The target is a barstar family protein from Deinococcus pimensis.

Target sequence: MNFKVIIVDCSGVTSEDEFWEAYVRDVNSPHPGFGRNFDAFADSLLGGPGAPVANEVRFVGTASLEALRQGRFLALLKDLAHDAPDTRITFE

Starting nanobody (VHH), numbered sequentially along the chain: DVQLVESGGGLVQPGGSLRLSCAASESISSIRVLAWYRQGPGEQRELVAVIGSEGIAMYADSVKGRFTISRDNAKNMVYLLMSNLRPEDTAVYYCNRIARSPWGQGTQVTVSS

In silico complex, binder last:
């Protein structure tokens, strides 16, 4: 089985904008319609603009995200990832 | 396929308050993220508030500090408490799973003197 994993390196991220920049950089599926927010992220996991071309997306270095919105950003990101039907998403 | 039915809209004066309700046809305890959207006249639908499985919420800047989203998994309900309403909040409000179709009929909120 040919299994593709995308690694999103979150280490050093200090803001939501920096997170979305890291996500777009590492997924490397640029689309001008990707809105760089939770709604756009969820839509991309359903095949919309900016969809990752991979079997798995692995977020690493996620401790740096815990400061964003006093942990709320990471918690909601995990919840959205859990609701995704077709892409395995993990956080380390 | 969960059905979400919005209610609680109405006509309110500027500065007033309303509480919107969203009743789910099935258990929402397995749905991690639920949200309220709104669509004003001639505008695109926009995300207003989102709530996760542990009750953690985030809001659009335009409503932050005035609106509160909550969920009651035992009752299969999502709520939006709106306070200090402005004419710009006039819209049809929709409850949905984030980035999912289909949409319900929504509930109209009109803020006018």

All structures and outcomes here come from computational predictions of the binding interface, and none is measured.

## Variant 1: Arg32Gln/Ala57Ile

The binder's Arg32, in CDR1, lies against target Asp79, His82 and Asp83, with a salt bridge to Asp79 and hydrogen bonds to His82 and Asp83. Ala57, in CDR2, only grazes target Arg72 and Leu76.

The modelled interaction gets weaker, and no reliable pose emerges. Losing a positive charge beside the acidic residues may contribute, but either mutation could be responsible.

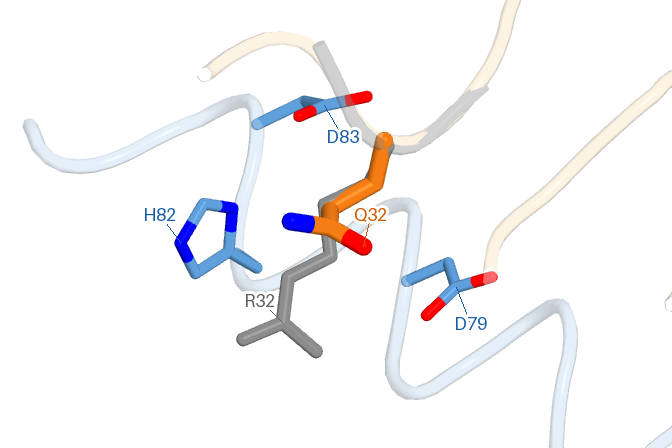
Arg32Gln beside target Asp79, His82 and Asp83, with the old side chain gray, the new one orange and target residues blue. These views use one predicted model apiece and draw its polar contacts as dashes; only those that persist from model to model count as bonds in the text.

## Variant 2: Arg32Ser/Ile98Tyr

Arg32 changes again, together with CDR3's Ile98, which nestles among target Phe38, Asp39, Ala42 and Leu80.

This pair makes the modelled interaction much weaker. The binder has no dependable placement, so I can only suggest that serine lacks arginine's reach and tyrosine is too bulky for isoleucine's niche.

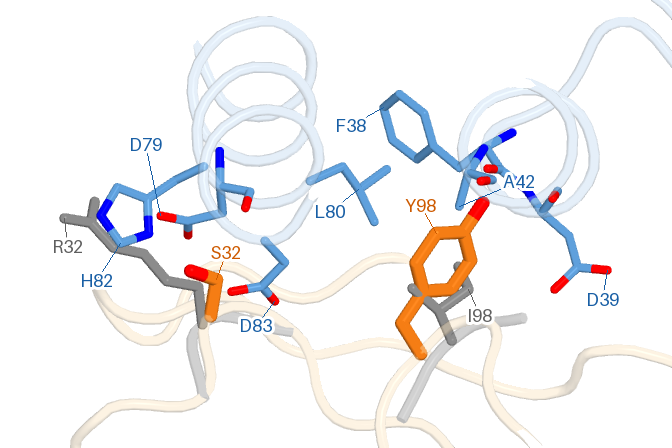
Arg32Ser/Ile98Tyr overlaid on the earlier pose, near target Phe38, Ala42, Asp79 and Leu80.

## Variant 3: Gly52Pro/Arg100His

Gly52, in CDR2, brushes target Leu76 and Asp79. Arg100, in CDR3, rests on target Leu46 and hydrogen-bonds to the backbone of Asp83.

A much weaker modelled interaction results, with no trustworthy pose. Proline restricts the backbone where glycine allows unusual angles, so it may distort CDR2, though the histidine could also matter.

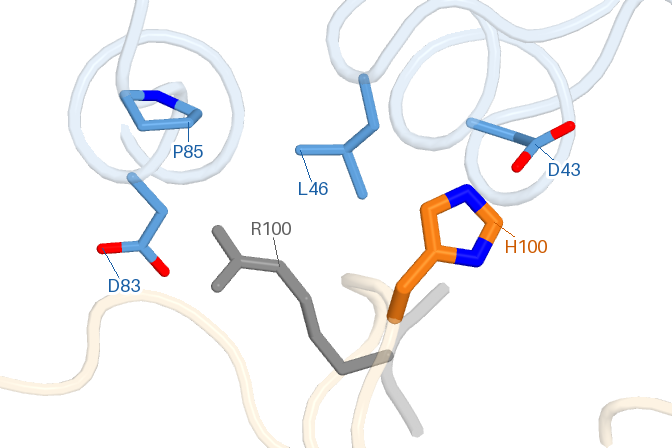
Arg100His overlaid on the earlier pose, near target Asp43, Leu46 and Asp83.

## Variant 4: Ala57Gly/Arg100Leu

These mutations remove Ala57's methyl group, near target Arg72 and Leu76, and the Arg100 side chain that spans target Leu46 and Asp83.

The modelled interaction weakens. Without a convincing pose, contacts cannot explain why, although glycine might loosen CDR2.

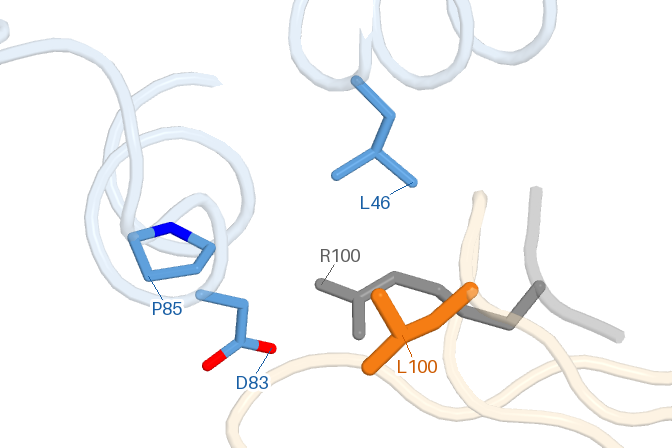
Arg100Leu near target Leu46, Asp83 and Pro85.

## Variant 5: Arg32Lys/Val50Gln

Lysine keeps the charge with which Arg32 pairs with target Asp79. Val50, in CDR2, makes marginal contact with target Leu76.

Here the modelled interaction gets far weaker, and the placement is uncertain. Charge at position 32 is not enough to preserve it. Lysine may not reproduce arginine's geometry, or polar glutamine may sit poorly beside the leucine.

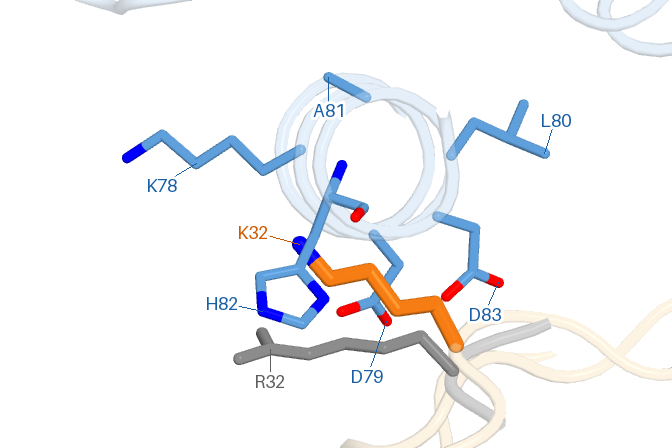
Arg32Lys overlaid on the earlier pose, beside target Asp79, His82 and Asp83.

## Variant 6: Val33His/Ile56Trp

Val33, in CDR1, sits against target Asp79 and Leu80 and has a backbone hydrogen bond with Asp83. Ile56, in CDR2, leans on target Arg72 and Leu76.

The modelled interaction is much weaker, with no reliable pose. Both mutations put rings in place of compact aliphatic groups, so crowding against the target helix is plausible.

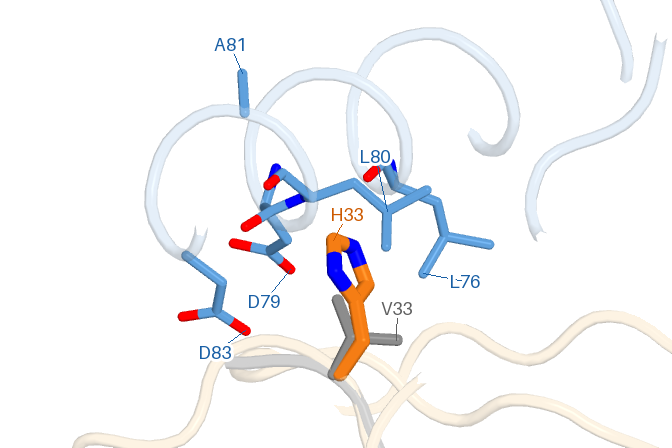
Val33His overlaid on the earlier pose, near target Asp79, Leu80 and Asp83.

## Variant 7: Arg32Tyr/Tyr59Glu

Arg32 holds the salt bridge to target Asp79, while Tyr59, in CDR2, has no consistent contact with the target.

The modelled interaction gets stronger, and this variant becomes the running best. Tyr32 gives up the salt bridge and the His82 hydrogen bond but still covers target Asp79, His82 and Asp83. Glu59 only skims target Arg69, yet binder Asp61 now forms a salt bridge with that arginine, and Ala57 gains a backbone hydrogen bond with target Arg72. The added negative charge probably suits this basic patch, though the two mutations cannot be separated here.

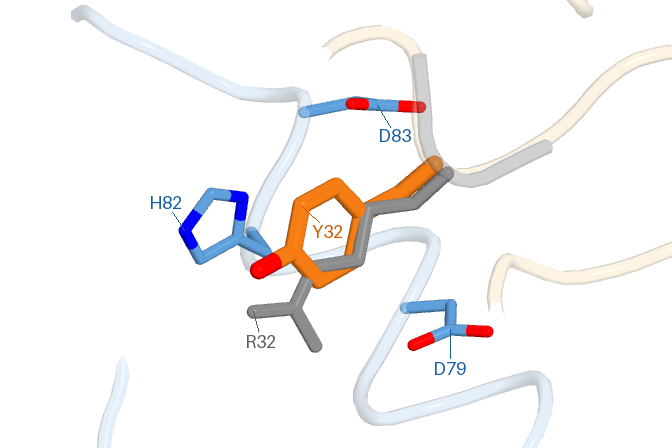
Arg32Tyr beside target Asp79, His82 and Asp83.

## Variant 8: Tyr32Ile/Ser53Ala

Tyr32 covers target Asp79, His82 and Asp83. Ser53, in CDR2, hydrogen-bonds to target Asp79 through both side chain and backbone.

Compared with the running best, the modelled interaction is far weaker, and no dependable pose remains. Alanine has no hydroxyl to offer the carboxylate, and branched isoleucine may cover the helix less well than tyrosine.

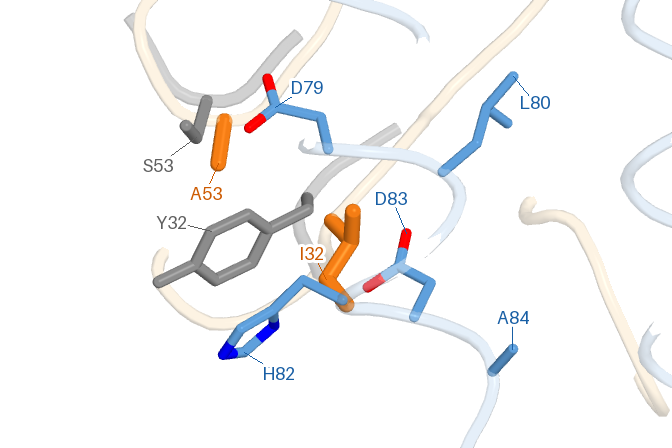
Tyr32Ile/Ser53Ala overlaid on the earlier pose, near target Asp79, His82 and Asp83.

## Variant 9: Ala57Trp/Arg100Ala

Ala57 has its backbone hydrogen bond with target Arg72, and Arg100 contacts target Leu46 and Asp83.

The modelled interaction is essentially unchanged, so the running best stays. Trp57 keeps the backbone bond, while Ala100 loses touch with the target. Binder Glu59 gains a salt bridge with target Arg69, and Ala99 a backbone hydrogen bond with target Asp39. Either both mutated positions are tolerant in this background, or gains offset losses.

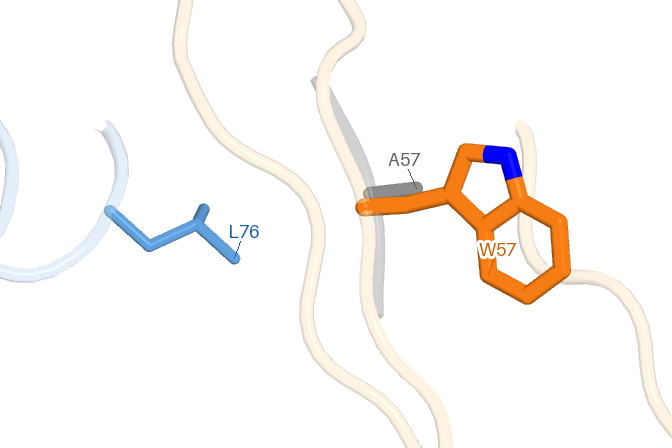
Ala57Trp near target Leu76.

## Variant 10: Tyr32Gln/Glu59Tyr

Tyr32 lies across target Asp79, His82 and Asp83, and Glu59 sits at the edge of target Arg69.

Together these mutations leave the modelled interaction much weaker. Gln32 retains the tyrosine's contacts and even adds a hydrogen bond to target His82. However, with Tyr59 back, the binder's Asp61 and Ala57 lose their bonds to target Arg69 and Arg72, which points toward position 59 as a likely cause.

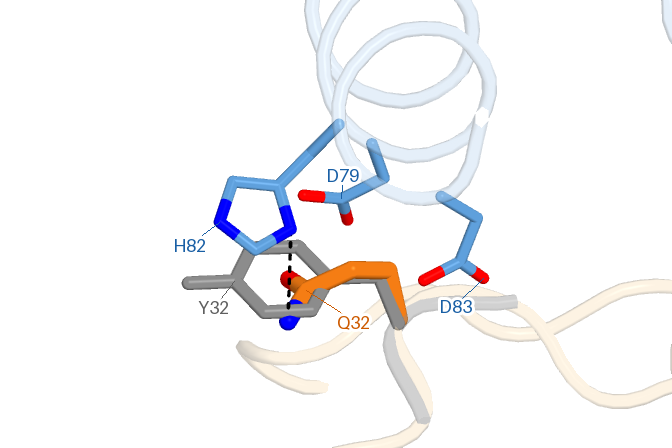
Tyr32Gln beside target Asp79, His82 and Asp83.

## Variant 11: Tyr32Arg/Ile56Val

Position 32, facing target Asp79, His82 and Asp83, returns to arginine. Ile56, now resting on target Arg72 and Ala75, is shortened by one carbon.

The result is a stronger modelled interaction and a new running best. Arg32 restores the salt bridge to target Asp79, and Val56 touches target Leu76 as well as Arg72 and Ala75. Binder Ala99 gains a backbone hydrogen bond with target Asp39, although positions 32, 33 and 100 lose their hydrogen bonds with target Asp83. Charge pairing at both ends of the interface, a closer fit from valine, or both may explain the gain.

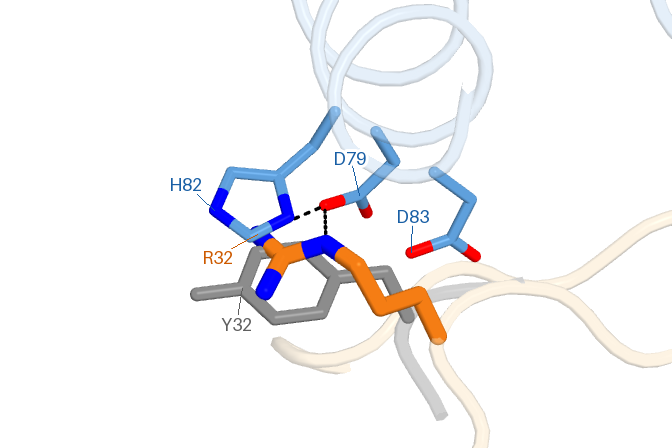
Tyr32Arg beside target Asp79, His82 and Asp83.

## Variant 12: Ser53Phe/Glu59Arg

Ser53 hydrogen-bonds to target Asp79, and Glu59 now has a backbone hydrogen bond with target Arg69.

The modelled interaction becomes much weaker. Phe53 keeps only the backbone bond to Asp79, and Arg59 makes no lasting contact. Binder Val50 also leaves target Leu76, and Ala99 loses its bond with target Asp39. The missing hydroxyl and a positive charge near Arg69 are both reasonable suspects.

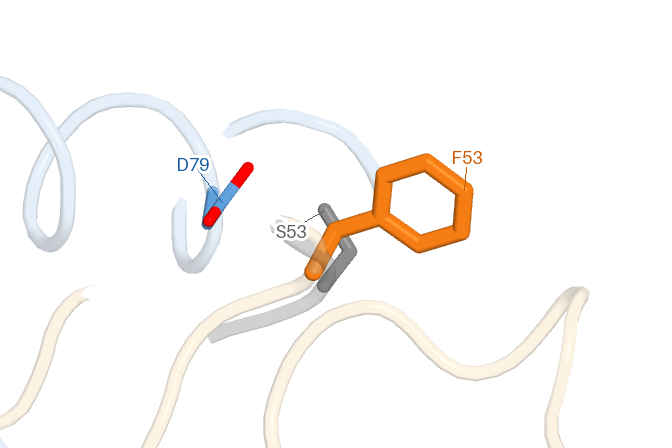
Ser53Phe beside target Asp79.

## Variant 13: Ser53Gly/Met58Arg

Ser53 is paired with target Asp79. Met58, in CDR2, reaches among target Phe38, Arg69, Arg72, Phe73 and Leu76.

This variant's modelled interaction is far weaker. The binder adopts a different pose, with Gly53 grazing target Asp43 and Arg58 lying against target Leu46 and Pro85 and forming a salt bridge with Asp86. Methionine's original site is hydrophobic and flanked by arginines, so it probably rejects a positive charge, while glycine removes the serine hydroxyl.

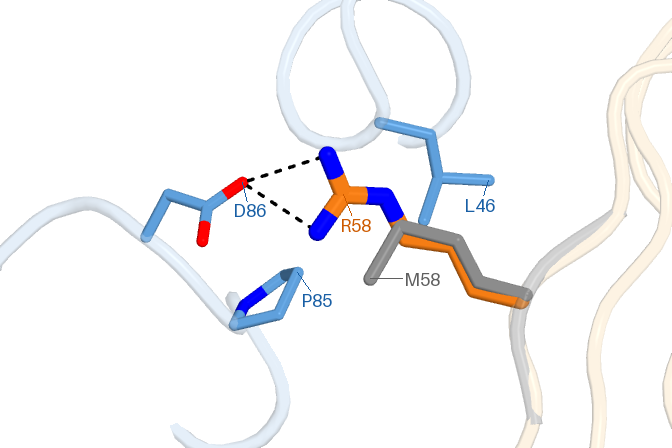
Met58Arg near target Leu46, Pro85 and Asp86, with the old binder overlaid on the variant's pose.

## Variant 14: Val33Leu/Glu59Tyr

Val33 contacts target Asp79 and Leu80, and Glu59 has its backbone bond with target Arg69.

The modelled interaction weakens sharply. Leu33 keeps valine's contacts, and binder positions 32, 33 and 100 all regain hydrogen bonds with target Asp83. But Tyr59 only brushes target Arg69, binder Asp61 loses its salt bridge, and Val50 comes off target Leu76. The Asp83 bonds seem unable to make up for those losses.

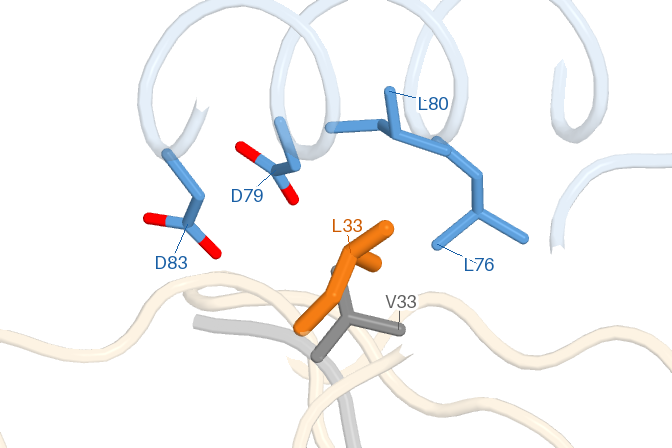
Val33Leu near target Leu76, Asp79, Leu80 and Asp83.

## Variant 15: Arg32Leu/Ser53Ile

Both original binder residues engage target Asp79, Arg32 through a salt bridge and Ser53 through hydrogen bonds. Arg32 also touches target His82 and Asp83.

A far weaker modelled interaction follows. Leu32 contacts only Asp83, and Ile53 hardly reaches Asp79. Neither hydrocarbon side chain can satisfy a carboxylate, which likely accounts for the loss.

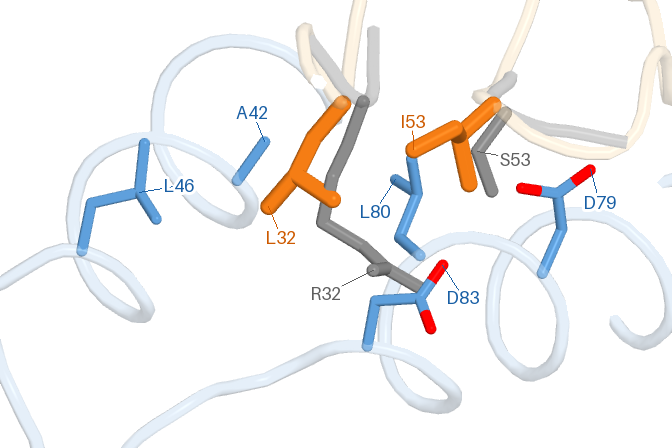
Arg32Leu/Ser53Ile near target Asp79, Leu80 and Asp83, with the old binder overlaid on the variant's pose.

## Variant 16: Gly52Arg/Arg100Tyr

Gly52 lies just within reach of target Leu76 and Asp79, and Arg100 rests on target Leu46.

The modelled interaction gets much weaker, with no credible pose. There may be little room for a side chain at position 52, which would also fit the proline result, but position 100 changes in both variants.

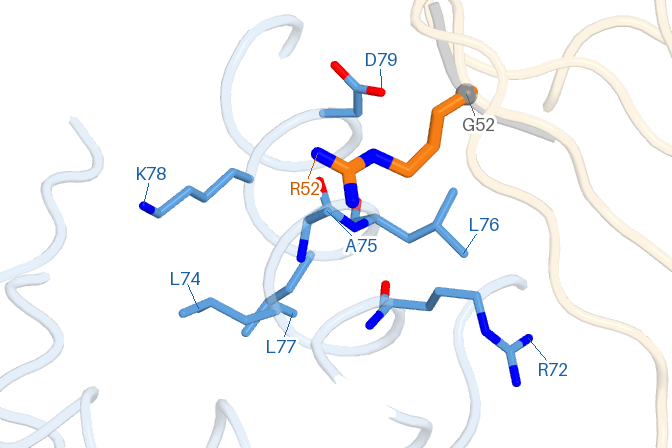
Gly52Arg overlaid on the earlier pose, near target Ala75, Leu76 and Asp79.

## Variant 17: Arg32Gln/Glu59Tyr

Arg32 pairs with target Asp79 at one end of the interface, and Glu59 bonds with target Arg69 at the other.

The modelled interaction comes out far weaker. Gln32 still lies against target Asp79, His82 and Asp83, but without a salt bridge. Tyr59 merely skims Arg69, and binder Asp61 again loses its bridge. Giving up charge pairing at both ends is the likely cost.

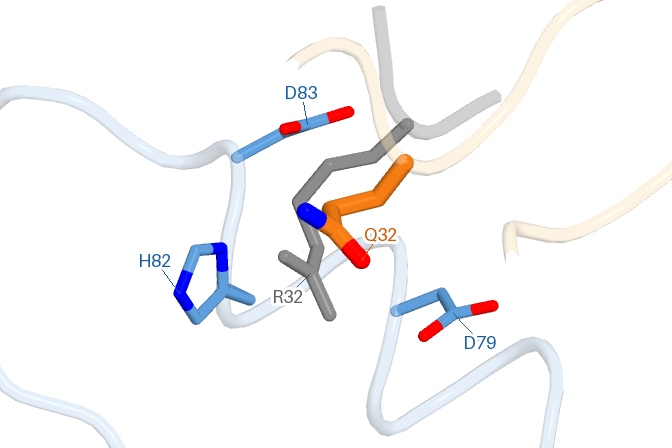
Arg32Gln beside target Asp79, His82 and Asp83.

## Variant 18: Glu59Tyr/Ile98Leu

Glu59 bonds with target Arg69, and Ile98 fits among target Phe38, Asp39, Ala42 and Leu80.

This time the modelled interaction is weaker. Leu98 keeps Phe38 and Leu80 but loses Asp39 and Ala42, suggesting that the position of the branch matters. Tyr59 has only a glancing contact with Arg69, and binder Asp61's salt bridge disappears, as in every return to tyrosine, so leucine's own share is unclear.

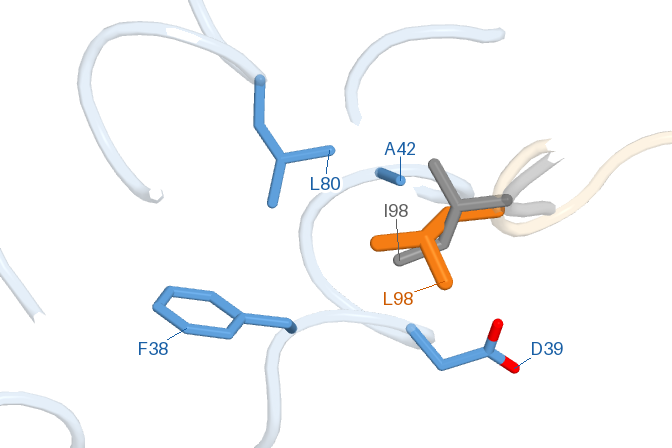
Ile98Leu among target Phe38, Asp39, Ala42 and Leu80.

## Variant 19: Arg32Lys/Ile98Val

Both mutations are conservative, replacing the arginine paired with target Asp79 and the isoleucine set among target Phe38, Asp39, Ala42 and Leu80.

The modelled interaction gets much weaker. Lys32 touches target Asp79, His82 and Asp83 but forms no salt bridge, and Val98 no longer reaches Phe38 or Asp39. Reach and shape appear to matter beyond charge and hydrophobicity alone.

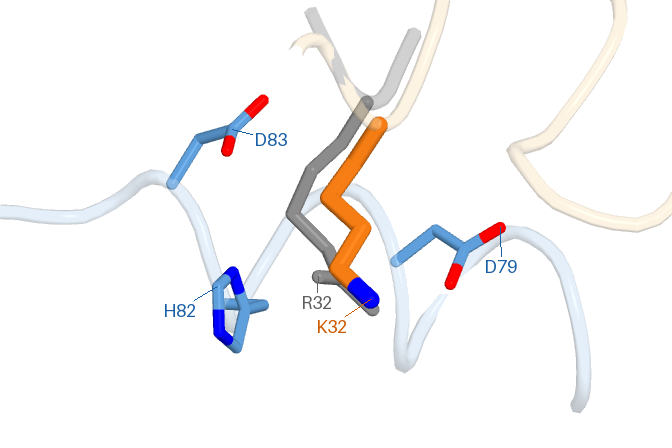
Arg32Lys beside target Asp79, His82 and Asp83.

## The overall best and what the target wants

The best design is variant 11: DVQLVESGGGLVQPGGSLRLSCAASESISSIRVLAWYRQGPGEQRELVAVIGSEGVAMEADSVKGRFTISRDNAKNMVYLLMSNLRPEDTAVYYCNRIARSPWGQGTQVTVSS

It differs from the start only by Ile56Val/Tyr59Glu. Its modelled interaction is much stronger than the starting one, and the predicted interface is moderately confident.

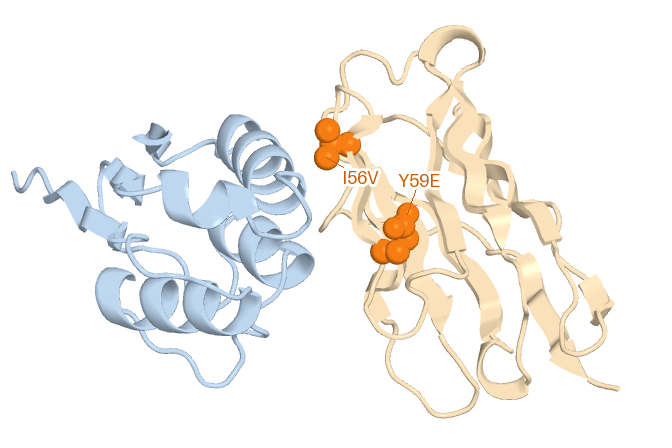
The whole final complex, with the target pale blue, the binder pale orange and the Ile56Val/Tyr59Glu side chains as orange spheres.

Every variant changes two residues, so individual preferences are inferences. The predictions favor matching the target's charges at both ends of the site. At target Asp79, that means binder Arg32 for the salt bridge, though tyrosine is workable, and Ser53 for a small hydrogen-bond donor. Near target Arg69, it means Glu59 alongside Asp61, whose salt bridge vanishes whenever Tyr59 returns.

Between those ends, the predictions favor well-fitted hydrophobic side chains: binder Met58 against target Phe38, Phe73 and Leu76, Ile98 against Phe38, Ala42 and Leu80, and compact valines at positions 33, 50 and 56 along the target helix. Binder Tyr37, never varied, hydrogen-bonds to target Asp39. Positions 57 and 100 look more negotiable, although only the Ala57Trp/Arg100Ala pairing holds level.

The predictions argue against positive charge at binder positions 58 or 59, replacing Ser53 or Gly52, rings at 33 or 56, and reshaping Ile98. They also give little reason to chase hydrogen bonds with target Asp83 at the expense of the Arg69 contacts.